The target was excinuclease ABC from Candidatus Pelagibacterales, possibly just one domain of it: MHFVYLLISSGTKPNTYVGYTNDLFKRVTAHNSGKGAKYTRGRHWILAYYEIFKSKNLALKREHALKKNYKLRKSIKDNYLINL

The starting binder was a nanobody, numbered here sequentially rather than by an antibody scheme: EVQLVESGGGLVQAGGSLRLFCAASGFTISDYDVAWLRQAPGKRREWVALISTEGETQYADSVKDRFTISRDNAKNTVSLQMNSLKPEDTAIYFCARNTETGGMLWGQGTQVTVSS

Co-folded model of the target and the binder:
Amino acid sequence: MHFVYLLISSGTKPNTYVGYTNDLFKRVTAHNSGKGAKYTRGRHWILAYYEIFKSKNLALKREHALKKNYKLRKSIKDNYLINL
Amino acid sequence: EVQLVESGGGLVQAGGSLRLFCAASGFTISDYDVAWLRQAPGKRREWVALISTEGETQYADSVKDRFTISRDNAKNTVSLQMNSLKPEDTAIYFCARNTETGGMLWGQGTQVTVSS
Repeated sequence: MHFVYLLISSGTKPNTYVGYTNDLFKRVTAHNSGKGAKYTRGRHWILAYYEIFKSKNLALKREHALKKNYKLRKSIKDNYLINL
Repeated sequence: EVQLVESGGGLVQAGGSLRLFCAASGFTISDYDVAWLRQAPGKRREWVALISTEGETQYADSVKDRFTISRDNAKNTVSLQMNSLKPEDTAIYFCARNTETGGMLWGQGTQVTVSS
């Protein structure tokens, strides 16, 4: 399985983080234990969204597209926060 | 209308089993990746299990080998078989699918309570 995922930081002004992985739950745990990415260190992260792809190439293309699409990331964040 | 409806929750003793169901209405569930999440009182919502359209699965470490996610495309459902239940499995359980417009479609949840 190839995942593209979006994390939301906890707090009053949540940030987003987009990533790729083949093991979604382990990757989210790594972000929250400071073993993920430099950007995600020192914050608590909630998995808000994911997509599954048949190939790594498709997933990486989607990851890049999602990283560049602020409106979509905001829509995903707002959808998750409304459904709490 | 497009919705997900969870059922099968209830009270169960520790060590017992329950089977949860996620029924799709207004769409074909086999076209979507589906996940189960749970939220215990005072805790953040936790991702539990997921199943792809191809039937591939992934589980959180806390439920691995105890929970099984599966599809029943004929009934337009996804289910979560929960075995060897523990009090810490007590939560509201939700199913969700992704959307093409971004975000997730959520069900309303079903309560699971595991007594010691």

The site centred on the target's strand from I46 to I52. Around it lay M1, F3 and the helical F25 on one side, and a helix carrying I76, N79 and Y80 on the other. The nanobody met this largely aromatic surface with its CDR loops and with framework residues such as W47 and W106. Nothing was measured at the bench; all structures and binding effects were computational predictions. Each mutant was built on, and compared with, the best design so far, called the reference.

## Mutant 1

In A35F/E56D, the CDR1 alanine had rested against target Y50, and the CDR2 glutamate against target M1. The modelled interaction got much weaker, and no reliable pose emerged. A phenyl ring may have been too large for the alanine's space, although the shorter acid could also have contributed.

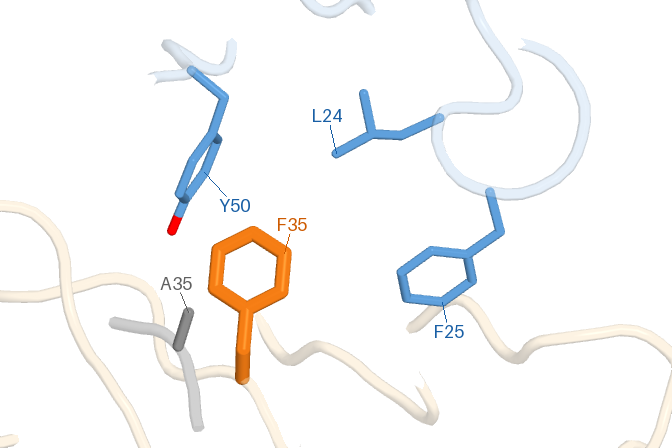
A35F near target L24, F25 and Y50, with the old side chain gray, the new one orange and target residues blue. In every panel, a dashed line is a polar contact in that particular model; the text goes by what most predictions agree on, which may be fewer bonds.

## Mutant 2

T101G/G102A changed CDR3, where T101 had grazed target L72, and G102 had grazed target Y49, L72 and I76. The predicted effect was positive, and this became the reference. G101 now made a backbone hydrogen bond to target Y49, while A102 stayed in light contact. Glycine's flexibility plausibly let the loop approach the strand, though the two substitutions were not separated.

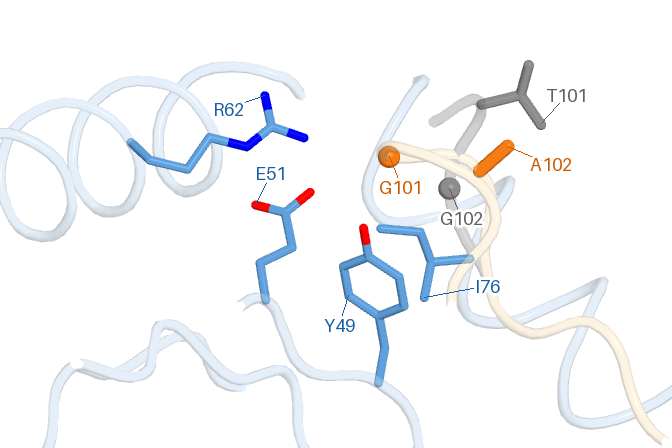
T101G/G102A near target Y49, E51, R62 and I76, with the earlier binder overlaid on the mutant's pose.

## Mutant 3

N98L/M104I also lay in CDR3. N98 had brushed target Y49, Y50 and E51; M104 had packed against target Y49 and hydrogen-bonded through its backbone to N79. A large predicted loss followed. With no trustworthy pose, the contacts offered no explanation, and neither substitution could be blamed individually.

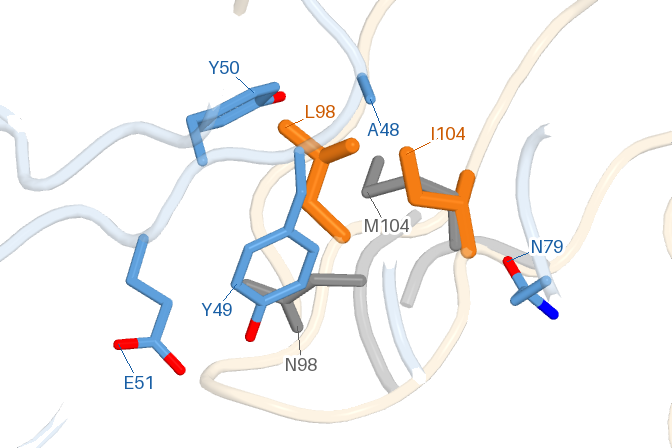
N98L/M104I on the reference pose, near target Y49, Y50, E51 and N79.

## Mutant 4

T57I/G103Q replaced a CDR2 threonine at the fringe of target M1 and a CDR3 glycine lightly touching target Y49, I76 and N79. It was far inferior by the score. I57 remained peripheral, while Q103 hydrogen-bonded to target S75 and leaned on N79. However, the binder's M104 lost its backbone bond to target N79, and its Q58 exchanged one backbone partner for another. The added side chain may have nudged CDR3 out of position.

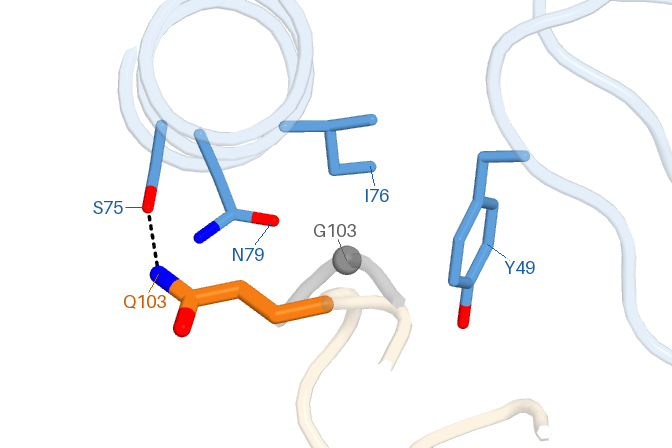
G103Q beside target Y49, S75, I76 and N79.

## Mutant 5

D33M/L50D/N98G/M104F spanned all three loops. D33 had lain against target I52, and L50 against target M1, F3 and F25; N98 and M104 had the contacts just described. The predicted effect was strongly negative, leaving no dependable pose. Burying an aspartate among hydrophobic groups is costly, so L50D was a natural suspect, though only one of four.

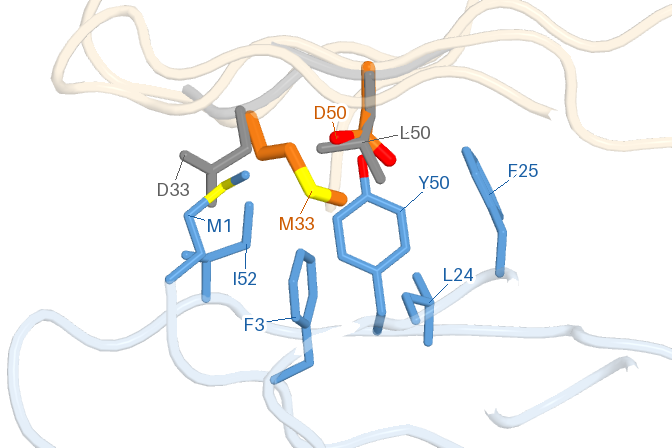
D33M/L50D on the reference pose, near target M1, F3, F25 and I52.

## Mutant 6

S52M/Q58E altered CDR2. S52 had skimmed target M1 and I52, whereas Q58 had contacted target M1, F3 and F25 and hydrogen-bonded to the backbone of N22 and L24. The modelled interaction weakened sharply, and the binder could not be placed with confidence. Glutamate may have brought an unwelcome charge near the aromatic rings, or methionine may have lacked room.

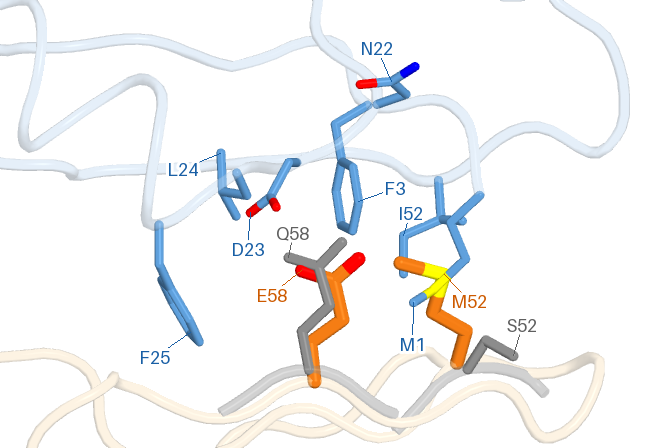
S52M/Q58E on the reference pose, near target M1, F3, N22, L24, F25 and I52.

## Mutant 7

Next came D31N/D33N/Q58A/N98L. D31 had no steady partner, D33 lay on target I52, Q58 held its backbone bonds, and N98 only brushed the target strand. The result was a predicted gain, and all four were carried forward.

L98 now packed against target Y49 and Y50, N33 kept target I52, and N31 remained free. A58 gave up the hydrogen bonds but still touched target F25. Binder R45, W47 and A60 picked up target L84, A48 and F25, respectively, while binder A35 and M104 left the tyrosines. Better hydrophobic contact and the removal of two negative charges may both have helped. N98L had also been in mutant 3, so its setting evidently mattered.

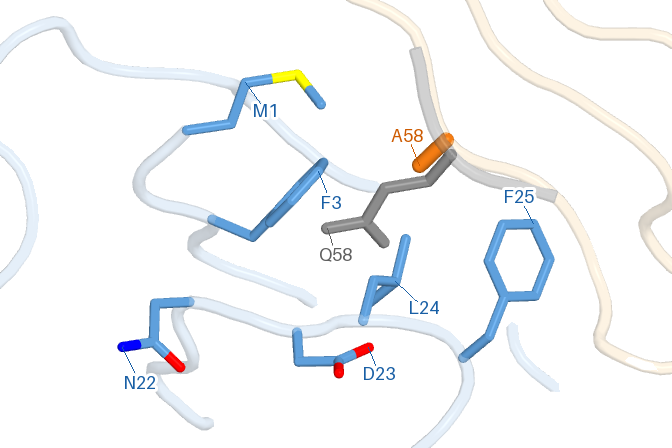
Q58A beside target F3, N22, D23, L24 and F25.

## Mutant 8

In L98Y/E100Q, the leucine had covered target Y49 and Y50, and the CDR3 glutamate had pressed against the like-charged target E51. The predicted loss was large. Y98 still met both tyrosines and Q100 made only light contacts, but binder N33, W47 and L50 lost target I52, A48 and M1, respectively. The larger ring perhaps displaced the binder enough to outweigh any relief of repulsion.

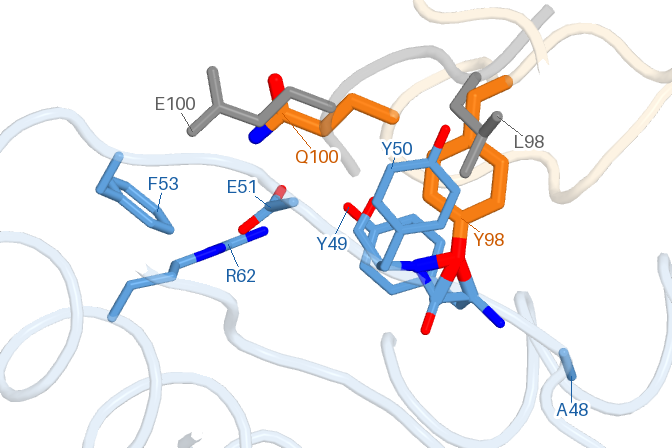
L98Y/E100Q near target Y49, Y50, E51 and R62.

## Mutant 9

S52T/G101D replaced the serine near target M1 and I52, and the glycine whose backbone by then bonded to both target Y49 and E51. The modelled interaction became far weaker, with no credible pose. Aspartate could have restricted the loop and repelled target E51, although the threonine's part remained unknown.

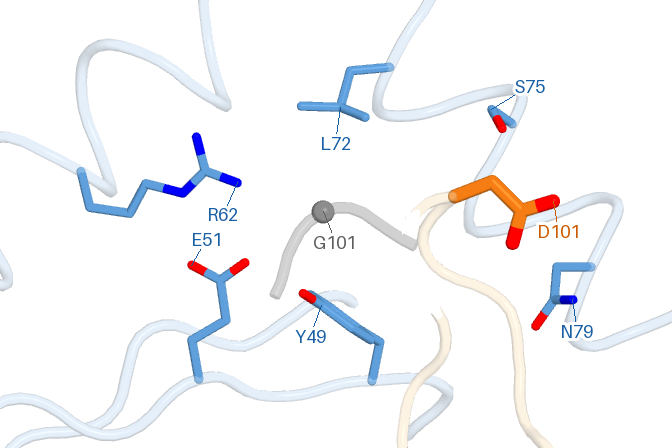
G101D on the reference pose, near target Y49, E51 and R62.

## Mutant 10

A58Q/Y59D changed two CDR2 residues at target F25, the alanine packing against it and the tyrosine just reaching it. The predicted effect was essentially neutral, and the reference stayed. The restored glutamine contacted target F3, D23, L24 and F25, bonding to the backbone of the last two, while D59 remained marginal. Binder W47 lost target A48, and binder A60 lost target F25, so the changes may have cancelled out.

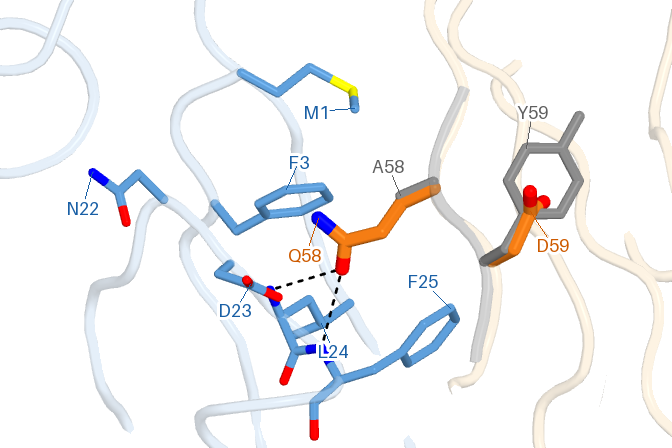
A58Q/Y59D beside target F3, D23, L24 and F25.

## Mutant 11

N33Y/L50P/L98I/T99I involved N33 on target I52, L50 on target M1, F3, F25 and Y50, L98 on the two target tyrosines, and T99, whose backbone bonded to target Y49. By the score it was greatly inferior, and its pose was uncertain. Proline could have distorted the binder's strand while removing leucine's reach, but the other substitutions could not be excluded.

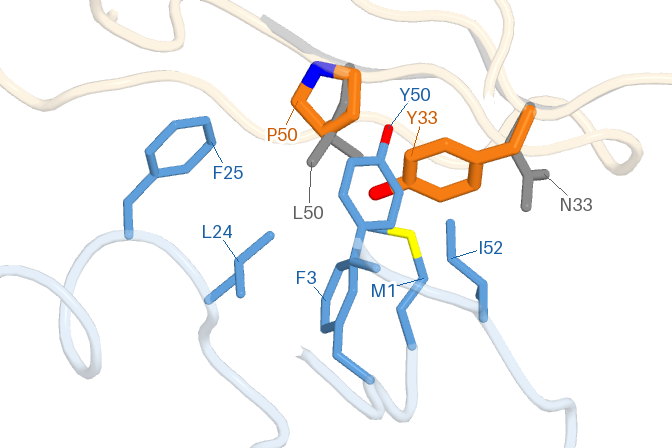
N33Y/L50P on the reference pose, near target F3, F25, Y50 and I52.

## Mutant 12

In Y59L/M104H, the tyrosine had glanced off target F25, while the methionine had lain against target Y80 and kept its backbone bond to N79. There was a steep predicted loss, without a reliable pose. A rigid, polar histidine may have suited the spot beside target Y80 poorly, though it was not tested alone.

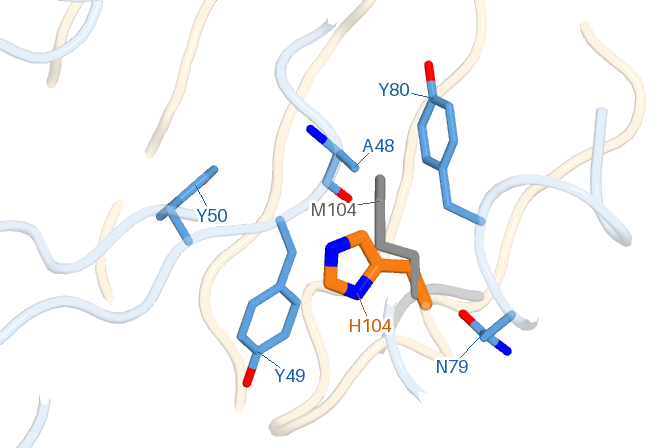
M104H on the reference pose, near target Y49, N79 and Y80.

## Mutant 13

E100P/M104I replaced the glutamate next to target E51 and the methionine at target N79 and Y80. The modelled interaction got stronger, making this the new reference. P100 only brushed target Y49 and E51, and I104 preserved both of methionine's contacts. Proline removed a like-charge pairing and may have stiffened the loop usefully. Neutralizing that position had not sufficed in mutant 8, nor had M104I in mutant 3, so the credit went to the pair in this background.

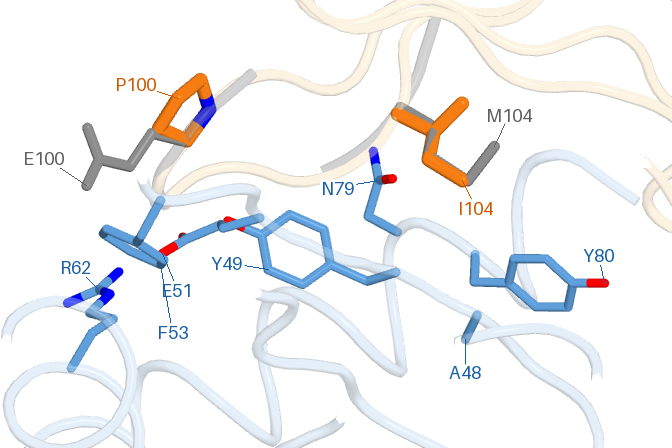
E100P/M104I near target Y49, E51, N79 and Y80.

## Mutant 14

S52F/E54D/L98A/T99Y changed three residues at the edge of the contact, S52 by target M1 and I52, E54 by target K54 and T99 by target Y49, along with L98 on the tyrosines. The predicted effect was heavily negative, and no convincing pose was found. Alanine probably gave up useful packing, and two new rings may have crowded the interface.

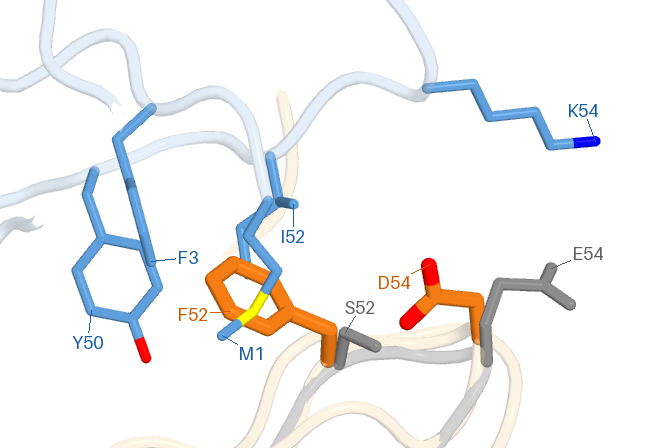
S52F/E54D on the reference pose, near target M1, I52 and K54.

## Mutant 15

Y59V/L98W exchanged the tyrosine bordering target F25 and the leucine on target Y49 and Y50. The mutant proved much inferior by the score. V59 stayed peripheral and W98 met both tyrosines, but binder W47 lost target A48, and binder G101 lost its bond to target E51. As in mutant 8, a large ring at position 98 seemed to keep local contacts at the expense of others.

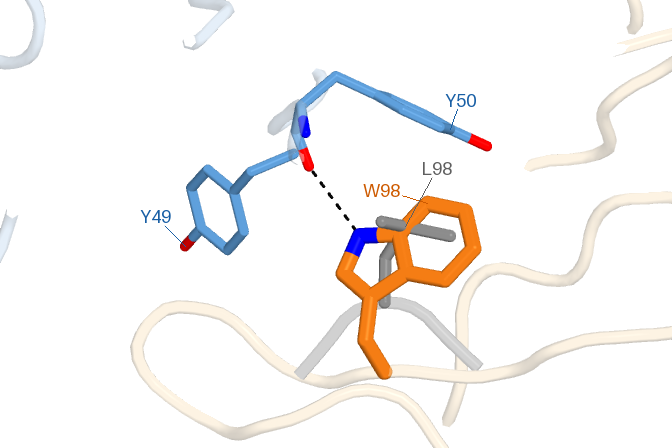
L98W beside target Y49 and Y50.

## Mutant 16

In T57I/A58L, the threonine had scarcely reached target M1, and the alanine had sat against target F25. The modelled interaction got considerably weaker, with no dependable pose. Glutamine had been accommodated at position 58, so size alone was an unlikely cause; leucine's branching or T57I may have mattered.

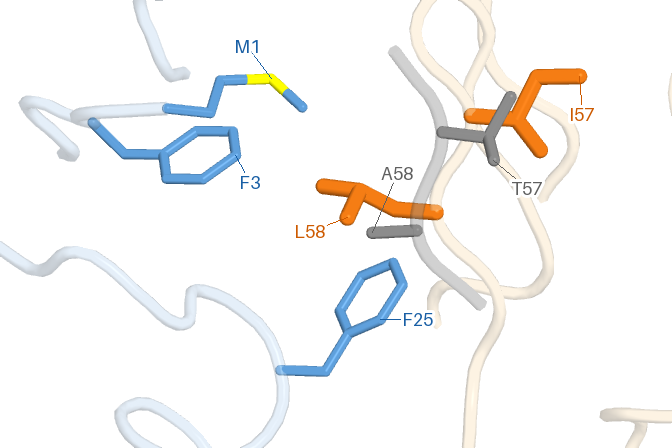
T57I/A58L near target M1, F3 and F25.

## Mutant 17

L50V/G101T/G103Y/I104F replaced the leucine on target M1, F3, F25 and Y50, the glycine bonded to target Y49 and E51, the glycine near target I76 and N79, and the isoleucine at target N79 and Y80. It brought a major predicted loss.

V50 reached only target Y50, and T101 had no steady contact. Y103 bonded to target S75 and leaned on N79, while F104 moved to target Y49 and Y50, losing the backbone bond. Binder A35, R45 and S52 gained contacts, but R44, L98 and W106 each lost one. The new contacts apparently could not make up for reduced hydrophobic coverage and the missing CDR3 backbone bonds.

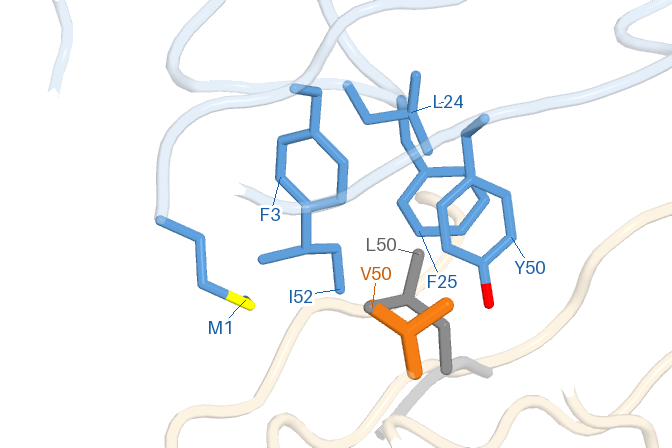
L50V beside target M1, F3, F25 and Y50.

## Mutant 18

E56L/T57I changed two CDR2 residues at target M1, the glutamate packing against it and the threonine grazing it. The predicted effect was strongly negative, and the pose was unreliable. The contacts did not explain why. All three mutants containing T57I had fared badly, but it was never tried alone.

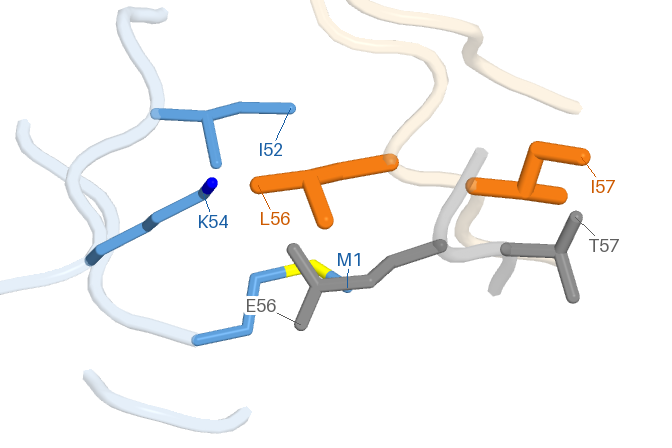
E56L/T57I near target M1, I52 and K54.

## The best design and its interface

The best design was mutant 13, carrying D31N/D33N/Q58A/N98L/E100P/T101G/G102A/M104I. It was far superior to the start by the score, and its interface was predicted with confidence: EVQLVESGGGLVQAGGSLRLFCAASGFTISNYNVAWLRQAPGKRREWVALISTEGETAYADSVKDRFTISRDNAKNTVSLQMNSLKPEDTAIYFCARLTPGAGILWGQGTQVTVSS

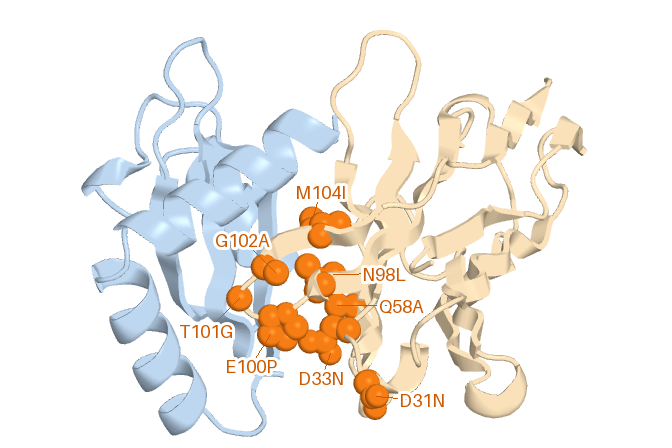
The whole final complex, with the target pale blue, the binder pale orange and side chains differing from the start as orange spheres.

The predictions favored hydrophobic side chains of the right size on the target's aromatic surface. Binder W47 and L50 covered target F25 and Y50, with L50 also reaching M1 and F3. Binder L98 lay on target Y49 and Y50, and I104 and W106 on target Y80. At the edges, binder N33 met target I52, E56 met M1, and R44 and R45 met H44, I46 and L84. Small alanines at binder positions 58 and 60 sufficed beside target F25, though glutamine was also tolerated at 58.

They also favored backbone hydrogen bonds, from binder W47 to target L47, G101 to Y49 and E51, and I104 to N79. The preferred CDR3 had an uncharged proline at 100, followed by the small residues G101, A102 and G103.

Since substitutions always came in groups, the cautions remained inferences. The predictions argued against shortening or charging binder position 50, against large rings at 35, 98 or 104, against bulk at 52, 101 or 103, against isoleucine at 57, and against acids facing target E51.